Scientist: The target is the bacterial molybdenum cofactor biosynthesis protein MoaD: MEIKVRLFATLREGRGKELMISLDDHPTTQMIIDQLNIKKEDVAILLINGRDGALDRVLEKTDVVSLFPPVGGG

The starting minibinder is: PEEESRREALKFLKEFLKEYKVDEKYQKKLEKLLKKIKSPNDKEIYVGLAIREISREDGVDVAIKRIKRKIRKAIKKEQ

Folding the sequences together gives this model.
Amino acid sequence: MEIKVRLFATLREGRGKELMISLDDHPTTQMIIDQLNIKKEDVAILLINGRDGALDRVLEKTDVVSLFPPVGGG
Amino acid sequence: PEEESRREALKFLKEFLKEYKVDEKYQKKLEKLLKKIKSPNDKEIYVGLAIREISREDGVDVAIKRIKRKIRKAIKKEQ
């Protein structure tokens, strides 16, 4: 199952702004960030289809996950 | 690259607000404030915060008031 993932701000560095992540059955956002080597504390905002989501929510193939880091000096 | 990143962030906000049927007057107010954020990374993060606030149960008017306050505070910090 492939899940569309949008990465914002510093999370794009070394990864790109939009990815298709291939996962087995019952994919979750936790599995996505593990595969991308993104730490849980570096995800301040998690949106699933534009709505507030949870790391352990089981995703469907039509879902779009958007990840934002904490506000950092810049 | 910075200008393109800012345009992409505002484009993402616009797509969401249209899908969620948010009154266009609120979209214009948010875009005006977001353009004042100088850091492209922070602008993207505040777009994410705005989308999250609007998606919550408190109502669009409350969400807009809260995110406008946060954006104004971010603008001040860059001064």

Colleague: Every structure and every change in binding here is a computational prediction, unconfirmed by measurement.

Scientist: Binder Arg52, in helix 3, rests against target Ile45, Leu47 and Asp52. Could Arg52→Tyr cost the binder some grip?

Colleague: Yes, the predicted grip loosens greatly, and no reliable pose emerges. A rigid, neutral ring probably suits the acidic target Asp52 poorly. The starting design remains the parent.

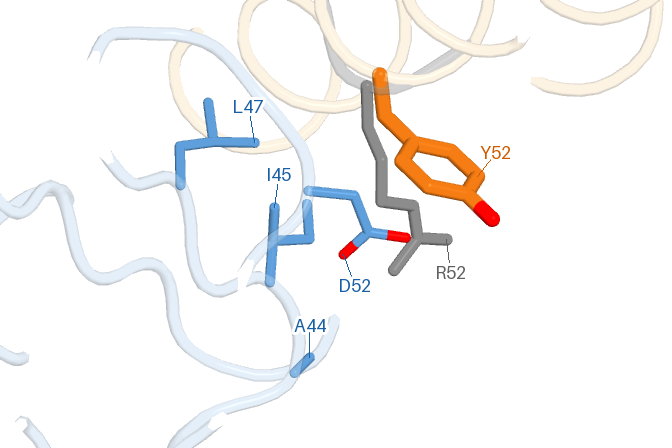
Arg52→Tyr is overlaid on the parent's pose, old side chain gray, new orange, and target Ala44, Ile45, Leu47 and Asp52 blue. Only one of the repeated predictions is pictured each time, with dashes for its possible hydrogen bonds; the text counts only contacts that most of the models share.

Scientist: Binder Phe12 touches target Arg6 and Phe8, while binder Asp42 grazes target Val71 and Gly72. Binder Arg52 and Arg56 both meet target Asp52. Does Phe12→Trp/Asp42→Arg/Arg52→Lys/Arg56→Lys make it stickier?

Colleague: No, much less sticky, as predicted. The tryptophan meets target Phe8, Leu47, Ser66 and Phe68, and the new arginine target Val71. But Lys52 loses target Leu47, and Lys56 the salt bridge to target Asp52. Those losses may matter, though no mutation is isolated.

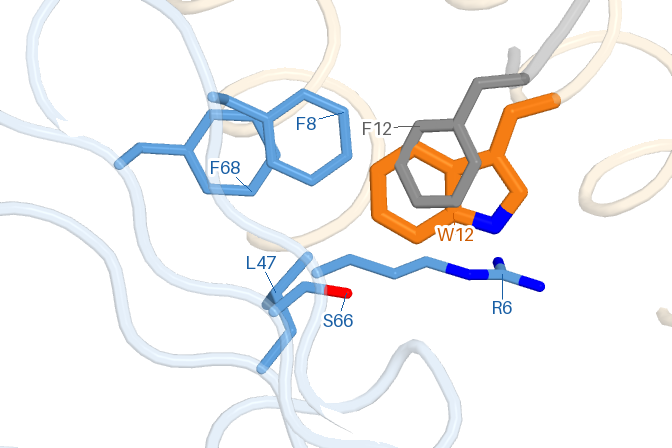
Phe12→Trp is shown with target Arg6, Phe8, Leu47, Ser66 and Phe68.

Scientist: Binder Lys32, in helix 2, has no lasting target contact. If I introduce Lys32→Glu, does binding go down?

Colleague: No, predicted binding holds steady, probably because glutamate makes no contact either. The parent stays.

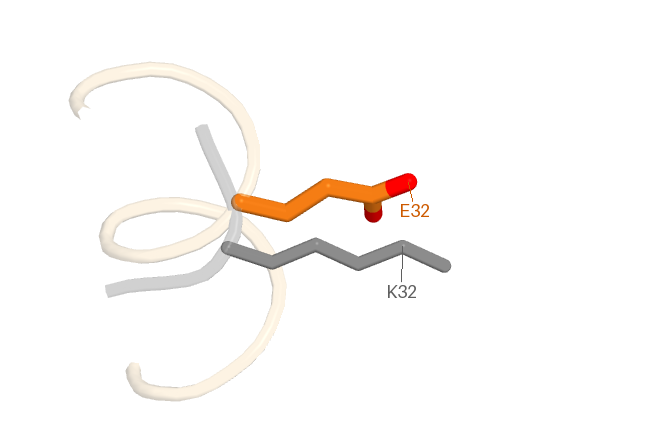
Lys32→Glu is shown with no target residue nearby.

Scientist: Binder Phe16, in helix 1, lies against target Gly50. True or false: Phe16→Asn would cost some binding.

Colleague: False; it gains predicted binding and becomes the parent. Asparagine only grazes that glycine, but binder Tyr20 and Ser55 gain hydrogen bonds to the target backbone at Gly50 and Asp52, respectively. Removing the ring may let them settle closer.

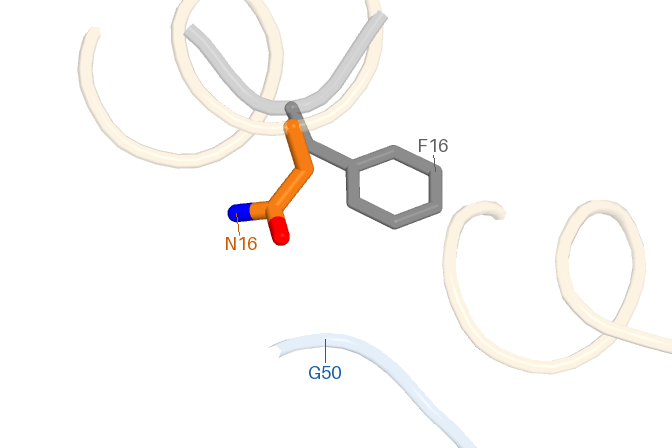
Phe16→Asn is shown beside target Gly50.

Scientist: Binder Glu4 grazes target Lys17, and binder Glu8 forms a salt bridge with it. Binder Phe12 now touches target Arg6, Phe8, Leu47, Ser66 and Phe68. Binder Glu44 pairs with target Arg12 and hydrogen-bonds to target Ala9's backbone. Weaker or stronger with Glu4→Ala/Glu8→Arg/Phe12→Lys/Glu44→Thr?

Colleague: Far weaker in the prediction. Thr44 touches target Phe8, but both salt bridges vanish, and the new Arg8 and Lys12 sit near target Arg12 and Arg6. Repulsion between like charges plausibly contributes.

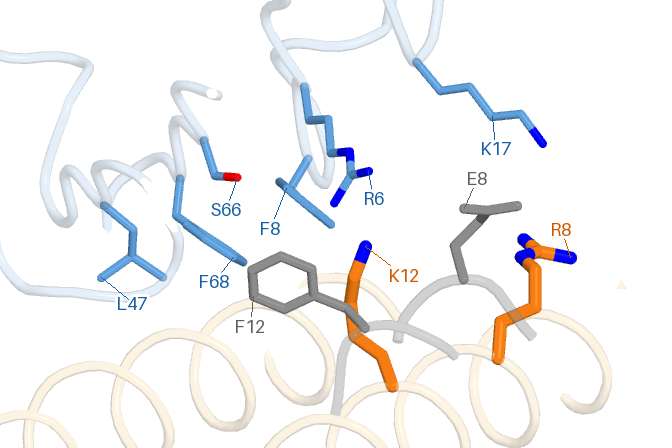
Phe12→Lys/Glu8→Arg is shown with target Arg6, Phe8, Lys17, Leu47 and Phe68.

Scientist: Binder Ser5 brushes target Arg12, and binder Ile45 nestles against target Ala9, Pro69 and Val71. Could Ser5→Lys/Ile45→Leu loosen the grip?

Colleague: Yes, the computed grip loosens sharply. Leucine trades target Ala9 for Phe68 and Pro70, while lysine brushes the positive target Arg12. Altered shape, repulsion or both could be responsible.

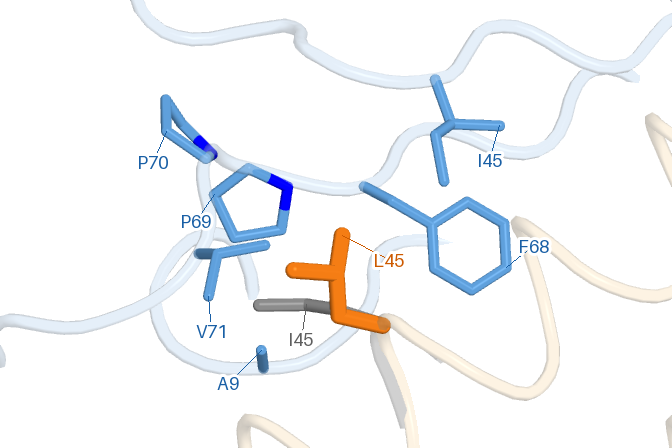
Binder Ile45→Leu is shown with target Ala9, Phe68, Pro69, Pro70 and Val71.

Scientist: Binder Tyr46, in helix 3, leans on target Val71. Does Tyr46→Val make it stickier?

Colleague: No, it is predicted to be far less sticky. That contact disappears, and binder Phe12 loses target Arg6. Valine seems too short to reach across.

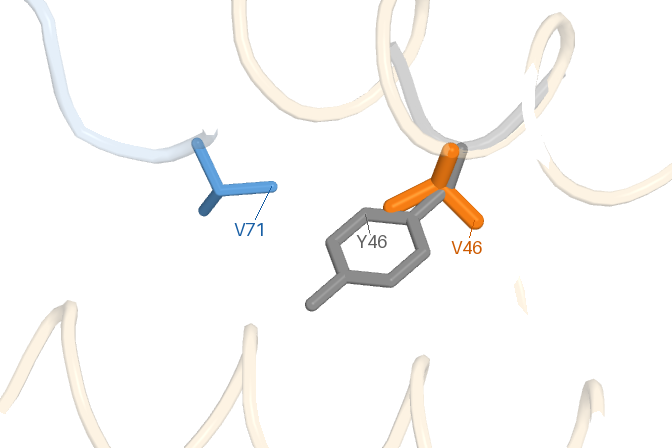
Tyr46→Val is shown beside target Val71.

Scientist: Binder Glu15 forms a salt bridge with target Arg6, while binder Glu4, Glu8 and Glu44 face target Lys17 and Arg12 as before. If I introduce Glu4→Gln/Glu8→Phe/Glu15→Phe/Glu44→Tyr, does binding go down?

Colleague: Yes, predicted binding drops steeply, with no dependable pose. Removing three salt bridges to this basic surface is a likely cause, though their shares are unknown.

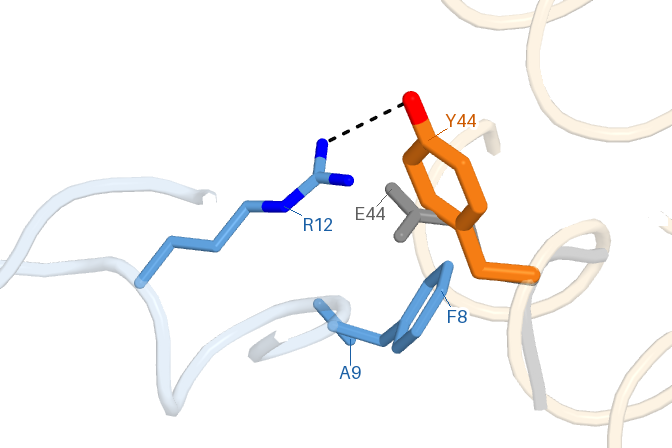
Glu44→Tyr is shown with target Phe8, Ala9 and Arg12.

Scientist: Binder Phe12 covers the patch around target Phe8, Leu47 and Phe68. True or false: Phe12→Val alone would cost binding.

Colleague: True, predicted binding is lost. Valine merely grazes target Arg6. Binder Ser5 and Ala9 gain contacts, but binder Glu8 loses its salt bridge and Tyr20 its hydrogen bond. The patch apparently needs a larger hydrophobic side chain.

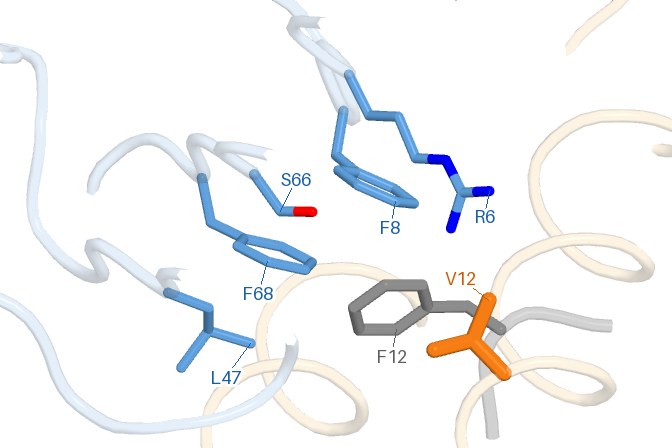
Phe12→Val is shown with target Arg6, Phe8, Leu47, Ser66 and Phe68.

Scientist: Binder Tyr20 hydrogen-bonds to target Gly50's backbone and lies along target Arg51. Weaker or stronger with Tyr20→Glu?

Colleague: Neither, by prediction. Glutamate forms a salt bridge with that arginine, perhaps offsetting the lost contacts. The parent is unchanged.

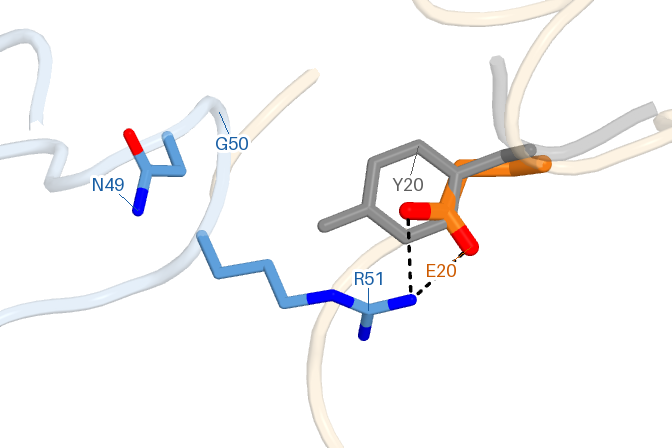
Tyr20→Glu is shown with target Asn49, Gly50 and Arg51.

Scientist: Take that tyrosine again, along with binder Ile51, which touches target Leu47 and Gly50. Does Tyr20→Gln/Ile51→Leu make it stickier?

Colleague: Yes, stickier as modelled, and this becomes the parent. Glutamine keeps both of tyrosine's contacts, leucine keeps only target Leu47, and binder Glu44 gains target Phe8. A subtly better fit is plausible, but neither mutation can be credited alone.

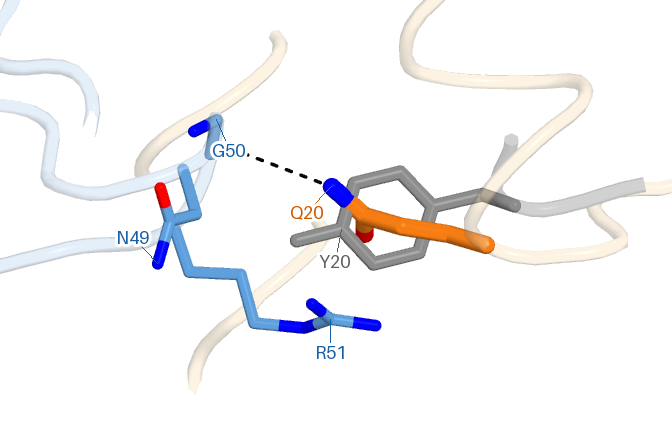
Tyr20→Gln is shown with target Asn49, Gly50 and Arg51.

Scientist: Binder Ser5 grazes target Arg12, binder Tyr46 meets target Val71, and binder Phe12 and Leu51 share target Leu47. Could Ser5→Glu/Phe12→Trp/Tyr46→Phe/Leu51→His cost some grip?

Colleague: Yes, the predicted grip loosens, despite a salt bridge from Glu5 to target Lys17. Phe46 and His51 keep their partners, but tryptophan trades target Arg6 for Phe68, and binder Gln20 loses both contacts. The bulkier ring or the more polar histidine may disturb the fit.

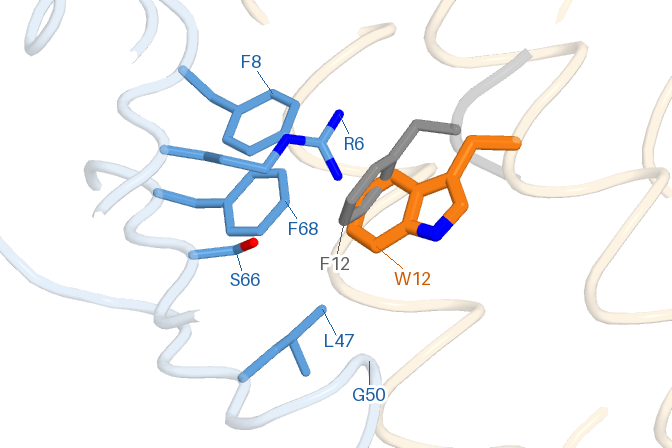
Phe12→Trp is shown with target Arg6, Phe8, Leu47, Gly50 and Phe68.

Scientist: Binder Lys77, in helix 4, has no stable target contact. With Lys77→Leu, does binding go down?

Colleague: No, computed binding holds steady, presumably because leucine also stays off the interface. The parent keeps lysine.

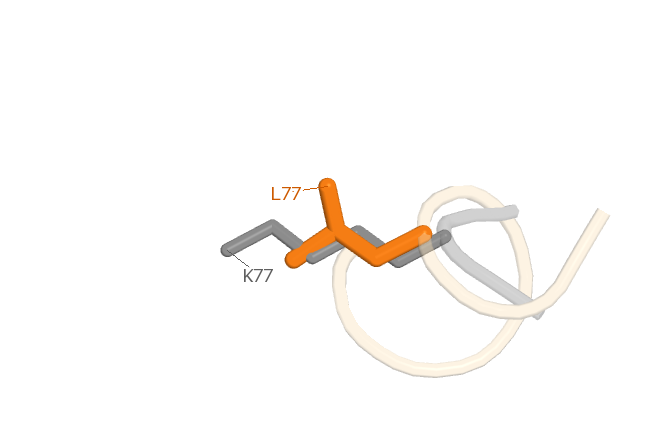
Lys77→Leu is shown with no target residue nearby.

Scientist: Binder Lys21, in a loop, also lacks a regular partner. True or false: Lys21→Gly would cost binding.

Colleague: False; predicted binding is retained. Glycine makes no contact either, and the loop seems to tolerate it. It isn't carried forward.

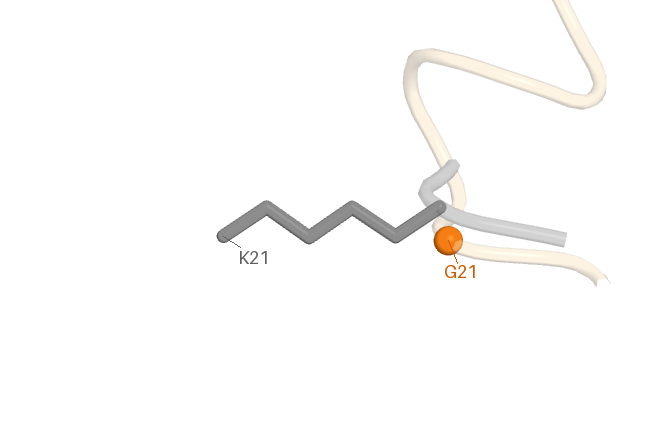
Lys21→Gly is shown with no target residue in range.

Scientist: Binder Gly48, in helix 3, lightly touches target Ile45, Leu47 and Phe68. Weaker or stronger with Gly48→Met?

Colleague: Far weaker by prediction, with no trustworthy pose. Although the surface is hydrophobic, the helix probably lies too close to admit methionine.

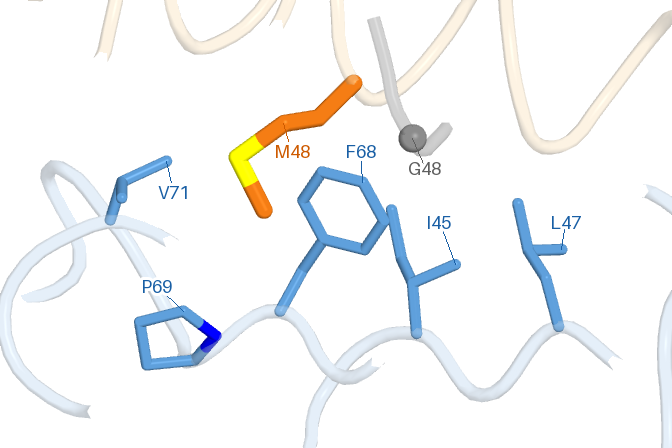
Gly48→Met is shown with target Ile45, Leu47, Phe68, Pro69 and Val71.

Scientist: At that same glycine, facing the same patch, could Gly48→Phe cost some grip?

Colleague: Yes, the modelled grip loosens greatly, again without a convincing pose. Flexible and aromatic side chains fare alike, suggesting a lack of room.

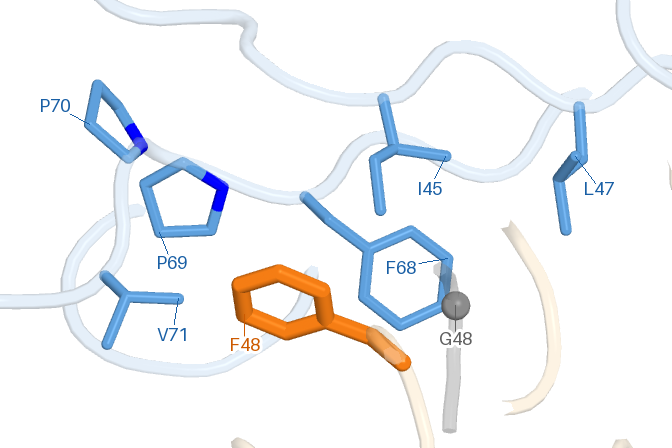
Gly48→Phe is shown with target Ile45, Leu47, Phe68, Pro69 and Val71.

Scientist: Binder Ser5, Asn41 and Leu51 touch target Arg12, Ala9 and Leu47, respectively, and binder Asp42 now hydrogen-bonds to target Gly72's backbone. Does Ser5→Arg/Asn41→Gln/Asp42→Pro/Leu51→Phe make it stickier?

Colleague: No, this variant is predicted to be much less sticky, and its placement is uncertain. Arginine might repel target Arg12, proline cannot donate that hydrogen bond, and phenylalanine might crowd, but there are no contacts to settle the cause.

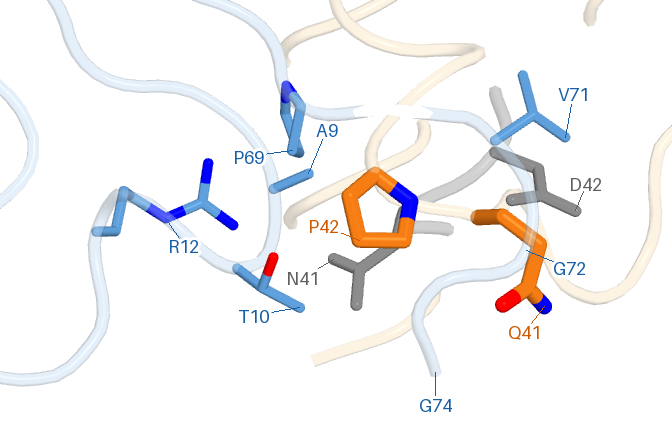
Asp42→Pro/Asn41→Gln is overlaid on the parent's pose, with target Ala9, Arg12, Val71 and Gly72.

Scientist: Binder Glu3 and Arg66 lack lasting contacts, while binder Ser5 and Asp42 meet target Arg12 and Gly72 as before. If I introduce Glu3→Arg/Ser5→Leu/Asp42→Tyr/Arg66→Lys, does binding go down?

Colleague: No, predicted binding goes up, and all four are kept. Leu5 lies against target Arg12 and Tyr42 against target Val71, while Arg3 and Lys66 stay clear. Binder Phe12 and Arg52 lose target Leu47. The added nonpolar contact may outweigh that, though no mutation is tested alone.

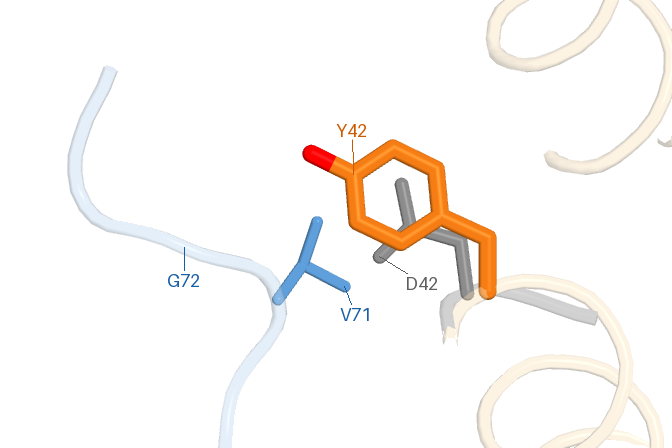
Asp42→Tyr is shown with target Val71 and Gly72.

Scientist: Which design is best overall?

Colleague: That last variant, predicted to bind far better than the start. It carries Glu3→Arg/Ser5→Leu/Phe16→Asn/Tyr20→Gln/Asp42→Tyr/Ile51→Leu/Arg66→Lys: PERELRREALKFLKENLKEQKVDEKYQKKLEKLLKKIKSPNYKEIYVGLALREISREDGVDVAIKKIKRKIRKAIKKEQ

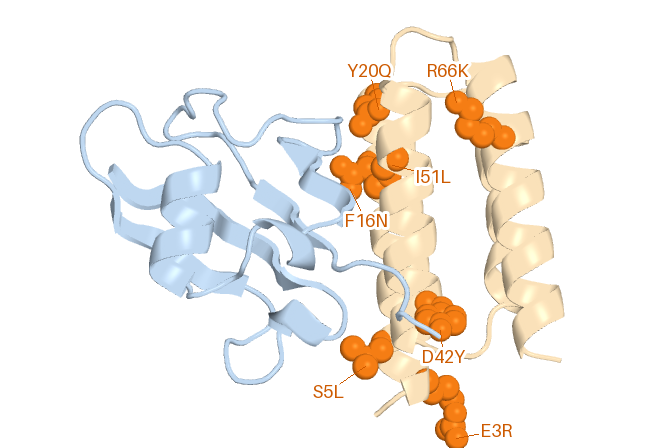
The final complex shows the target pale blue, the binder pale orange and side chains changed from the start as orange spheres.

Scientist: What does this target want from a binder?

Colleague: The predictions favor a snug hydrophobic center formed by helices 1 and 3. Binder Phe12 covers target Phe8, binder Leu51 meets target Leu47, and binder Tyr42, Ile45 and Tyr46 gather around target Val71. Binder Gly48 apparently allows a close approach.

Around that, they favor matched charges: binder Glu8 and Glu44 opposite target Lys17 and Arg12, and binder Arg52 and Arg56 beside target Asp52. Binder Gln20 and Ser55 supply hydrogen bonds to the target backbone, and asparagine is preferred to phenylalanine at binder position 16.

On the binder, the predictions argue against bulk at 48, shrinking the rings at 12 or 46 to valine, and tyrosine at 52. The combined variants also suggest keeping the glutamates that face the target's basic residues, and avoiding positive charges there.